The target is S-adenosylmethionine decarboxylase proenzyme from Marininema.

Target sequence: MEEYSTFGRHVAMDAWGVDFGLLNDATTLEKHMKDAAEKSGATVLSSQAKVFDPQGATVLVLLSESHISIHTYPEKGFAALDCYTCGYDVDPMVAIQYMLTVLKPTQAFEKVMRRGDGPIEVVKPVSPVKKRLVHQ

Starting minibinder sequence: GLTFEELEDIAFELLEKGDKDGYYNLIVSSDDLNFYVFALMLYINNYGDNDSERVIIALEKYLEAEDDGSQKKIKEFVKELLEIYKEAYEAQQ

Predicted structure:
């Protein structure tokens, strides 16, 4: 009935310099992660959030098209995000960019991988010096 | 025209070479809206510093493109992103 390609794009993003309160707020993060997935064209199936002691959160969002996740270290101002989606109709970069507008990090690093069609291919742009994120 | 995969292969080669102008031109000349927005988000993350004007132009062009409704959710986010970039550009004047 429905056919799925094995092809997928996987984006990993490390975000630094993020507000402690936001990174320690699993409920707000879960809402934003679901919103990010929806804006990317994905279909949210379920989500799960874990709060850690003394701080930090993990949010996993299950999609028809795979997943998006975040792991936070509020004491370090750090979040590790990844978004893996199958096919071409859902855009994991949109989901990641949405979360960057929410998190407003002072520095972010990304890697894009193509998967499911031969060897895993990591895209490595020749870096301009340093990324600057536009914040509100 | 070129397929999404063919466009993506070219785009990744341009990124690996550091050919910022070639990459931007590939984006804005593309009629494939799924490729366009994917490549533009990656451009922003790699080159968006000091390129607010180029980003604004590309976002506006994407929003003006006709689609069959398939881009509705992405366009909602792009409208928000465009306002962020317009405010940043005006603040730099």
């Amino acid at each position: 009935m429905e056919e799925y390609s094995t092809f997928g794009r996987h984006v990993a993003m490390d975000a630094w310099g993020v507000d402690f309160g936001l990174l320690n707020d699993a409920t707000t993060l879960e809402k934003h992660m679901k919103d990010a997935a929806e804006k990317s064209g994905a279909t949210v199936l379920s989500s799960q959030a874990k709060v850690f002691d003394p701080q930090g959160a993990t949010v996993l969002v299950l999609l028809s098209e795979s997943h998006i996740s975040i792991h936070t270290y509020p004491e370090k101002g750090f979040a590790a995000l990844d978004c893996y989606t199958c096919g071409y109709d859902v855009d994991p970069m949109v989901a990641i960019q949405y979360m960057l507008t929410v998190l407003k990090p002072t520095q972010a690093f990304e890697k894009v991988m193509r998967r499911g069609d031969g060897p895993i291919e990591v895209v490595k742009p020749v870096s301009p010096v340093k990324k600057r994120l536009v914040h509100q | 025209g070129l397929t999404f995969e063919e466009l993506e292969d070219i785009a990744f080669e341009l990124l690996e070479k550091g050919d910022k102008d070639g990459y931007y031109n590939l984006i804005v000349s593309s009629d494939d809206l799924n490729f366009y927005v994917f490549a533009l988000m990656l451009y922003i993350n790699n080159y968006g510093d000091n390129d607010s004007e180029r980003v604004i132009i590309a976002l506006e062009k994407y929003l003006e493109a006709e689609d069959d409704g398939s881009q509705k959710k992405i366009k909602e986010f792009v409208k928000e992103l465009l306002e962020i970039y317009k405010e940043a550009y005006e603040a730099q004047q």

All structures and binding outcomes here are computed predictions, not experimental measurements.

The first round applies F4M/E8D/G18F/Y85V to the starting binder, the initial baseline, and gives a large predicted loss. In the baseline, binder F4 packs on target Y88, E8 forms salt bridges with target R9 and R114, Y85 rests on target V134, and G18 only grazes the target. The variant cannot be placed reliably, so the loss cannot be traced to one substitution.

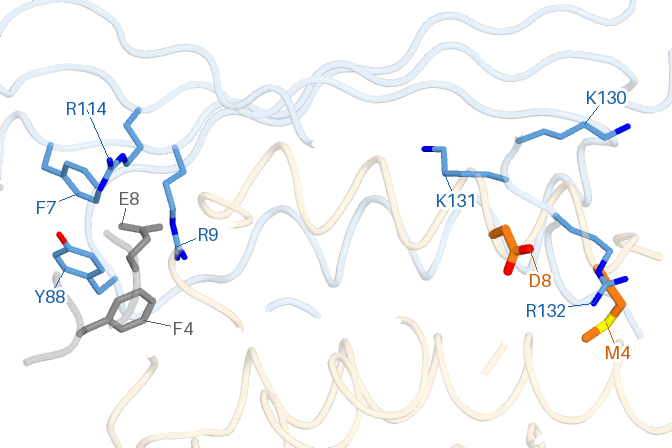
E8D and F4M near target R9, Y88 and R114, with the variant overlaid on the earlier pose, old side chains gray, new ones orange and target residues blue. These views use one predicted model apiece and draw its polar contacts as dashes; the description keeps to bonds found in a majority of the models.

With M41I/L42V/F77W/Y85N, the modelled interaction gets much weaker. Binder M41 and L42, in helix 3, originally cover target M93, while F77, in helix 5, lies against target K39, V94, Q97, Y98 and T101. Branched or bulkier replacements may fit this largely nonpolar surface poorly, but no dependable pose emerges to show it.

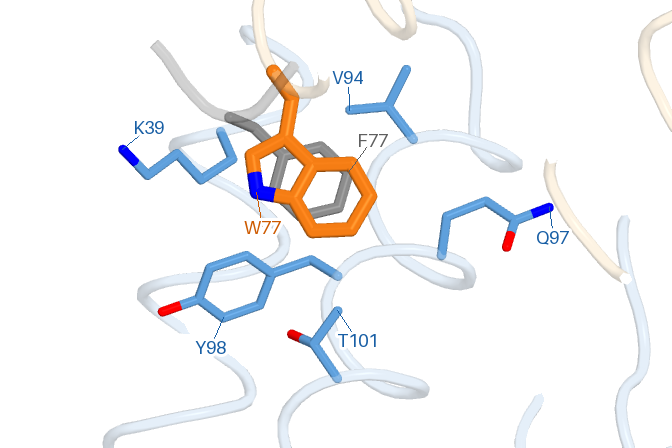
F77W beside target K39, V94, Q97, Y98 and T101.

F12Y/Y85N comes out behind in the prediction. Position 12, in binder helix 1, keeps target V123 but trades R114 for V112 and K124. The smaller, polar N85 loses the packing on target V134, and binder E8 loses its salt bridge to target R9. Either substitution could be responsible.

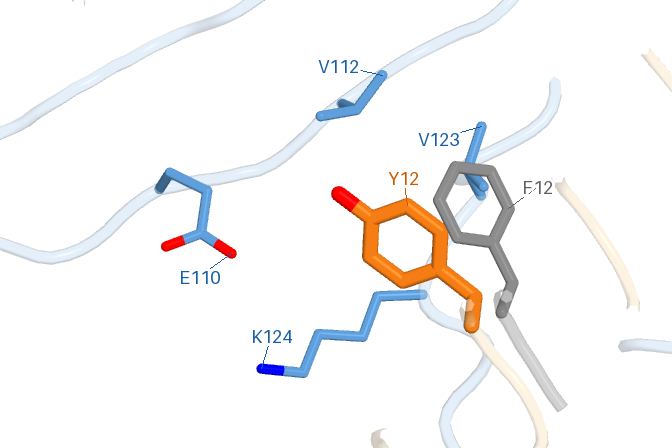
F12Y near target V112, V123 and K124, with the old binder overlaid on the new pose.

F38Y/N46D, both in helix 3, is predicted to bind better and becomes the baseline. Like the phenylalanine, binder Y38 packs on target R9, D91 and M93, and its backbone hydrogen-bonds to D91. D46 gives up a hydrogen bond to target E110 and packing on P125, leaving its negative charge near that of E110. Elsewhere, binder F4 gains target R9 and E5 hydrogen-bonds to target Y88, although other contacts are lost. These changes do not clearly explain the gain.

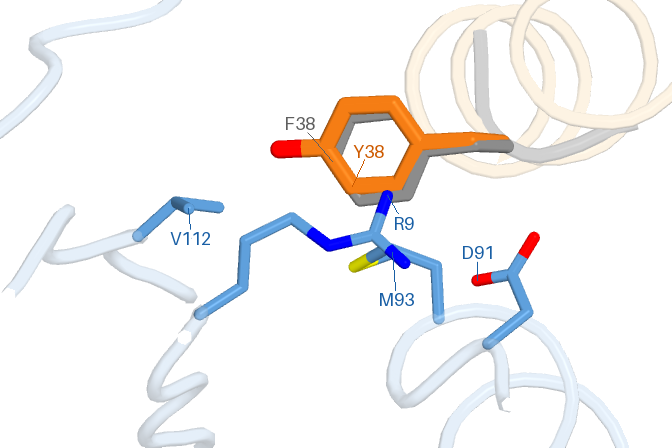
F38Y against target R9, D91 and M93.

The next round, V37I/I74K, yields a predicted gain and is carried forward. Binder I37 packs on target V94, which valine only brushed. K74 retains the isoleucine's contacts with target K39, S40 and V94 and adds a hydrogen bond to the backbone of D89. Lysine plausibly suits this site because its hydrocarbon stem can pack while its amine reaches a polar partner. Binder D46 also acquires a salt bridge with target K130. The two substitutions' contributions cannot be separated.

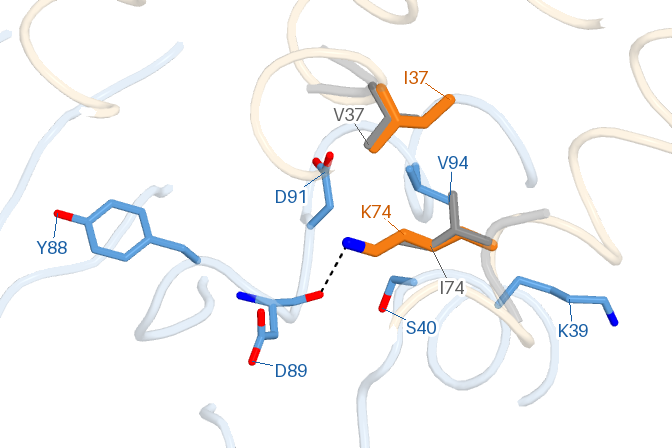
I74K and V37I near target K39, S40, D89 and V94.

For D49E/F77E, the prediction is a large loss. Binder D49, in a loop, had packed on target R132 and L133 and hydrogen-bonded to their backbone. F77E puts a charge where an aromatic ring covered target V94, Y98 and their neighbors. That is the likelier cause, though the variant's placement is too uncertain to confirm it.

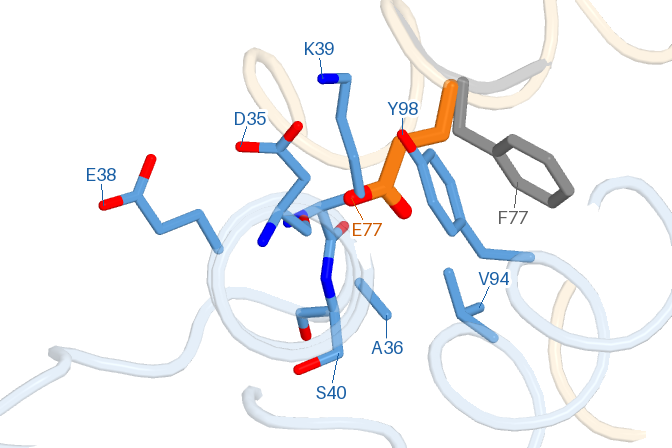
F77E near target K39, V94 and Y98, with the variant overlaid on the earlier pose.

E5I/N45M leaves predicted binding essentially unchanged, and the baseline stays. Binder I5 removes a negative charge near target D117 and packs on target F7, Y88 and R114. M45 exchanges a hydrogen bond to target R132 for packing on L100 and E110 and a backbone hydrogen bond to K130. Binder Y85 loses target V134, so gains and losses may offset each other.

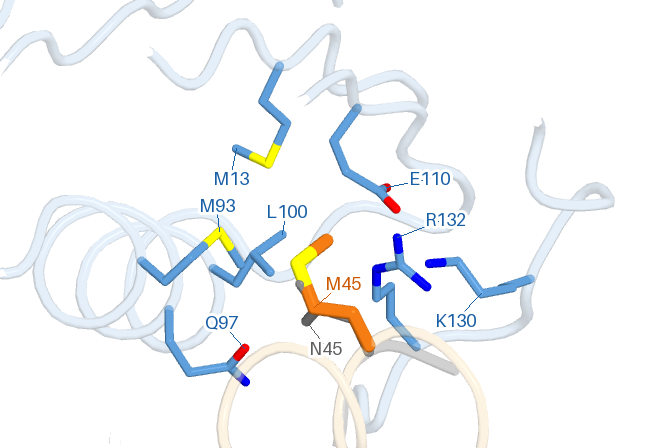
N45M near target L100, E110, K130 and R132.

The L14F/E16G/K17F/Y38H variant falls far behind in the prediction. Binder positions 14, 16 and 17 had little or no target contact, whereas Y38 sat on target R9, D91 and M93. Histidine offers less nonpolar surface there, and glycine may destabilize helix 1. Both explanations are tentative, since the model finds no reliable arrangement of the complex.

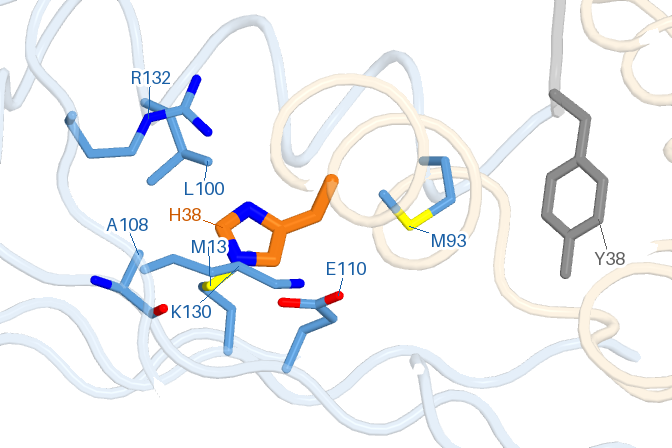
Y38H with target M93, L100 and E110, the variant overlaid on the earlier pose.

N45S/E76D comes out about level in the prediction and is not adopted. Binder S45 hydrogen-bonds to target E110 in place of the asparagine's partner R132, and D76 packs on target K39 as the glutamate did. Both sites appear to tolerate a shorter polar side chain.

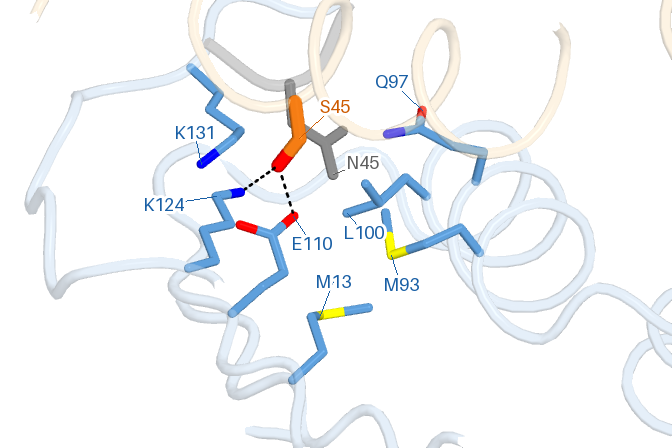
N45S near target Q97, L100 and E110.

E8D/Y38L brings a predicted loss. The shorter binder D8 no longer packs on target R114 but forms salt bridges with both R114 and R9. L38 keeps target R9 and D91 and loses M93, suggesting that leucine covers this site less well than an aromatic ring. Several other contacts also go, including the salt bridge from binder D46 to target K130.

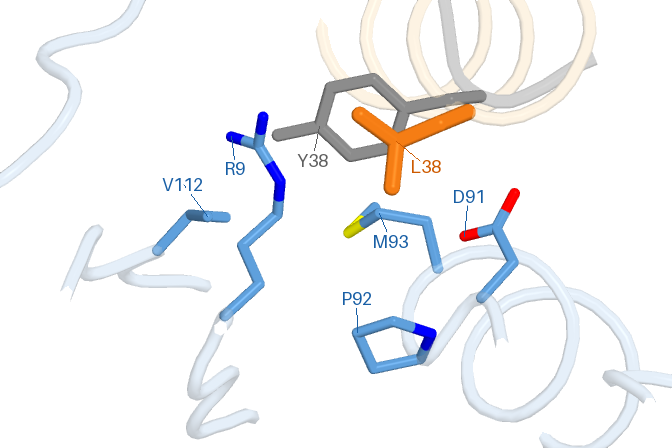
Y38L beside target R9, D91 and M93.

With E5I/N45M/D49E/K73N, the modelled interaction gets stronger, and this variant becomes the baseline. Binder I5 packs on target F7, and M45 on target M93, L100 and E110. E49 lets go of target R132 and L133, while N73 keeps the lysine's packing on target K39 and adds a hydrogen bond to the backbone of E38. Binder F12 and L15 gain contact with the target loop around P125.

Because E5I/N45M alone was neutral, the gain appears to need D49E, K73N or both. The tolerance of D49E here also points to F77E as the cause of their earlier joint loss.

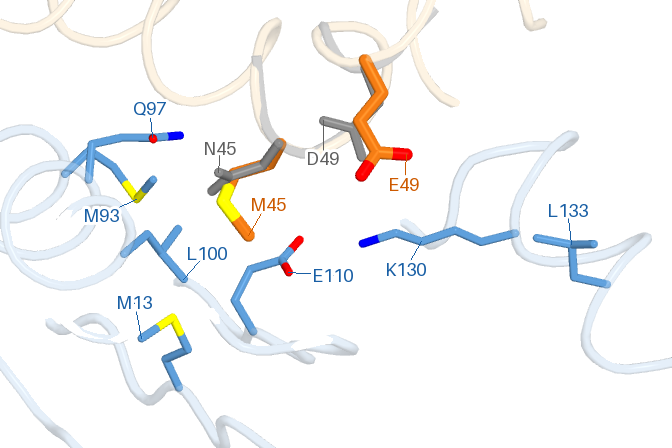
N45M and D49E near target M93, L100, E110 and L133.

N34R/Y38V is predicted to bind much worse. Binder R34 replaces a hydrogen bond to target D89 with a salt bridge and packs on target Y88. V38, however, loses target M93 and the backbone hydrogen bond to D91. The binder shifts, and its F12 and L15 lose contacts with the target's K124–P125 stretch. The new salt bridge does not rescue a pose that valine may be too small to support.

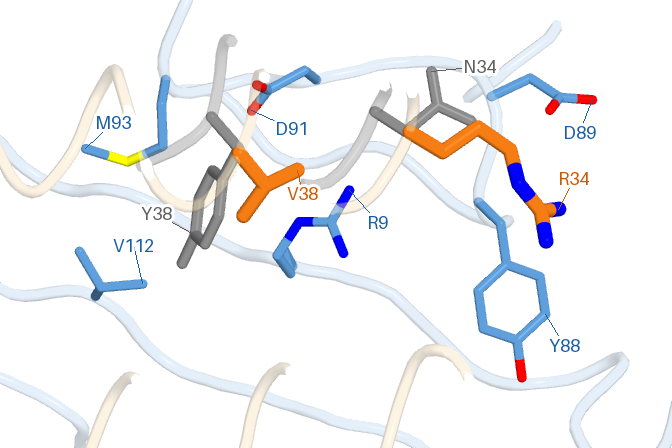
Y38V and N34R near target R9, Y88, D89, D91 and M93.

A large predicted loss follows F4Q/K74R. Binder Q4 retains target Y88 but loses R9, where the phenyl ring offered a flat face for the arginine. R74 preserves the lysine's contacts and adds a hydrogen bond to the backbone of target S40. Binder F12 and L15 again lose contacts around target K124. This pattern implicates F4Q more than K74R without isolating it.

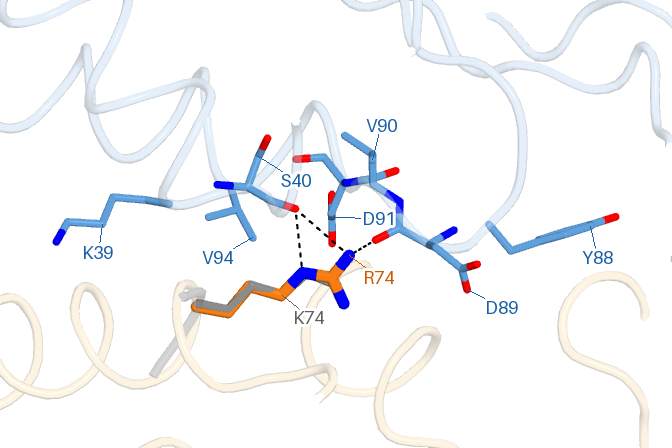
K74R near target K39, S40, D89 and V94.

F12L/Y38F weakens the modelled interaction. Binder L12 touches only target V123, whereas phenylalanine also reached K124 and P125. F38 keeps all the tyrosine's contacts and adds target V112. The smaller side chain at position 12 is the more apparent cause, but the missing hydroxyl at 38 may contribute.

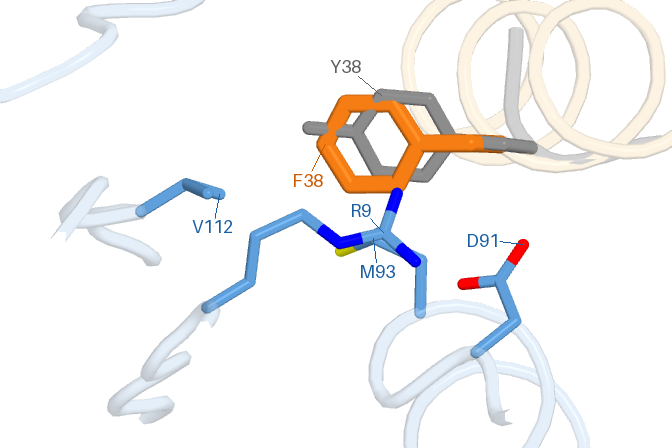
Y38F against target R9, D91, M93 and V112.

I37A/M41F ends up far behind in the prediction. Binder I37 had only slight contact in this baseline, and alanine adds none. F41 still packs on target V94 and Q97 but loses M93 and the backbone hydrogen bond to Q97. A flexible methionine probably follows this target helix better than a rigid ring, although the effect of I37A remains unresolved.

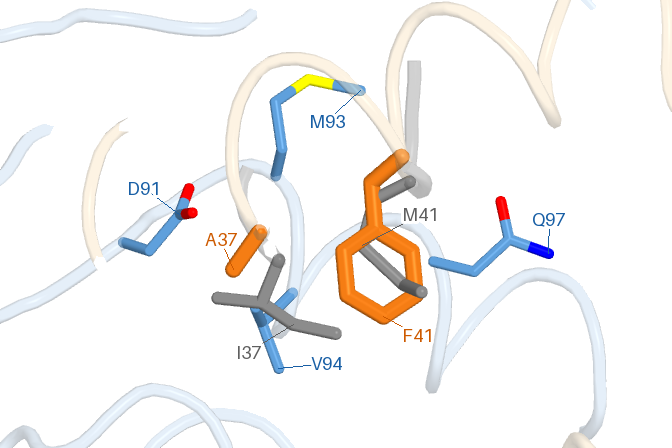
M41F and I37A near target D91, M93, V94 and Q97.

Under E16Q/M45I, the modelled interaction gets far weaker. Binder Q16 packs on target P125 just as glutamate did. I45 keeps target L100 but loses M93 and E110, and the neighboring binder residues M41 and I44 lose contacts with target Q97. Since asparagine and serine were tolerated at 45 in an earlier baseline, isoleucine's branching near the helix backbone may matter more than its shorter reach. The lost charge at 16 could also play a part.

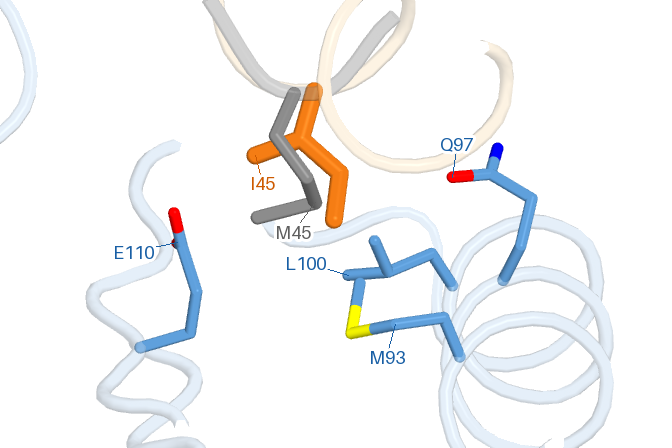
M45I near target M93, Q97, L100 and E110.

The best design overall carries E5I/V37I/F38Y/N45M/N46D/D49E/K73N/I74K. It is predicted to bind far better than the starting binder, with a confidently modelled interface.

Final sequence: GLTFIELEDIAFELLEKGDKDGYYNLIVSSDDLNFYIYALMLYIMDYGENDSERVIIALEKYLEAEDDGSQKNKKEFVKELLEIYKEAYEAQQ

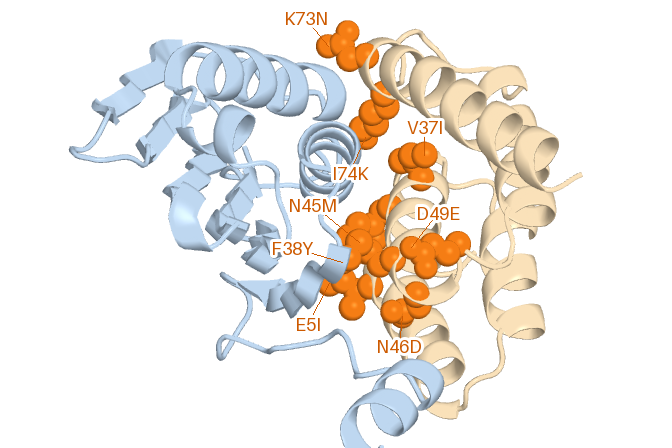
The final complex, with the target pale blue, the binder pale orange and side chains that differ from the start shown as orange spheres.

The predictions favor a binder that covers the target helix from M93 to T101 with closely fitting, mostly nonpolar side chains. These are an aromatic tyrosine at binder position 38 against target R9, D91 and M93, flexible methionines at 41 and 45 with L42 alongside, and phenylalanine at 77 over target V94 and Y98. In binder helix 1, they favor phenylalanine at 4 against target R9 and Y88, and F12 with L15 along the target's V123–S127 loop.

Around this core, the favored design pairs binder E8 and D9 with target R114, and binder D46 with target K124 and K130. Binder N73 and K74 hydrogen-bond to the target backbone at E38 and D89. Contacts with the target's tail at R132–V134 appear dispensable.

The predictions disfavor variants with a smaller side chain at binder position 4, 12 or 38, a branched or aromatic one at 41, isoleucine at 45, or glutamate or tryptophan at 77. Added salt bridges do not appear to make up for lost packing. Every round changed several residues at once, so each single-position preference remains an inference.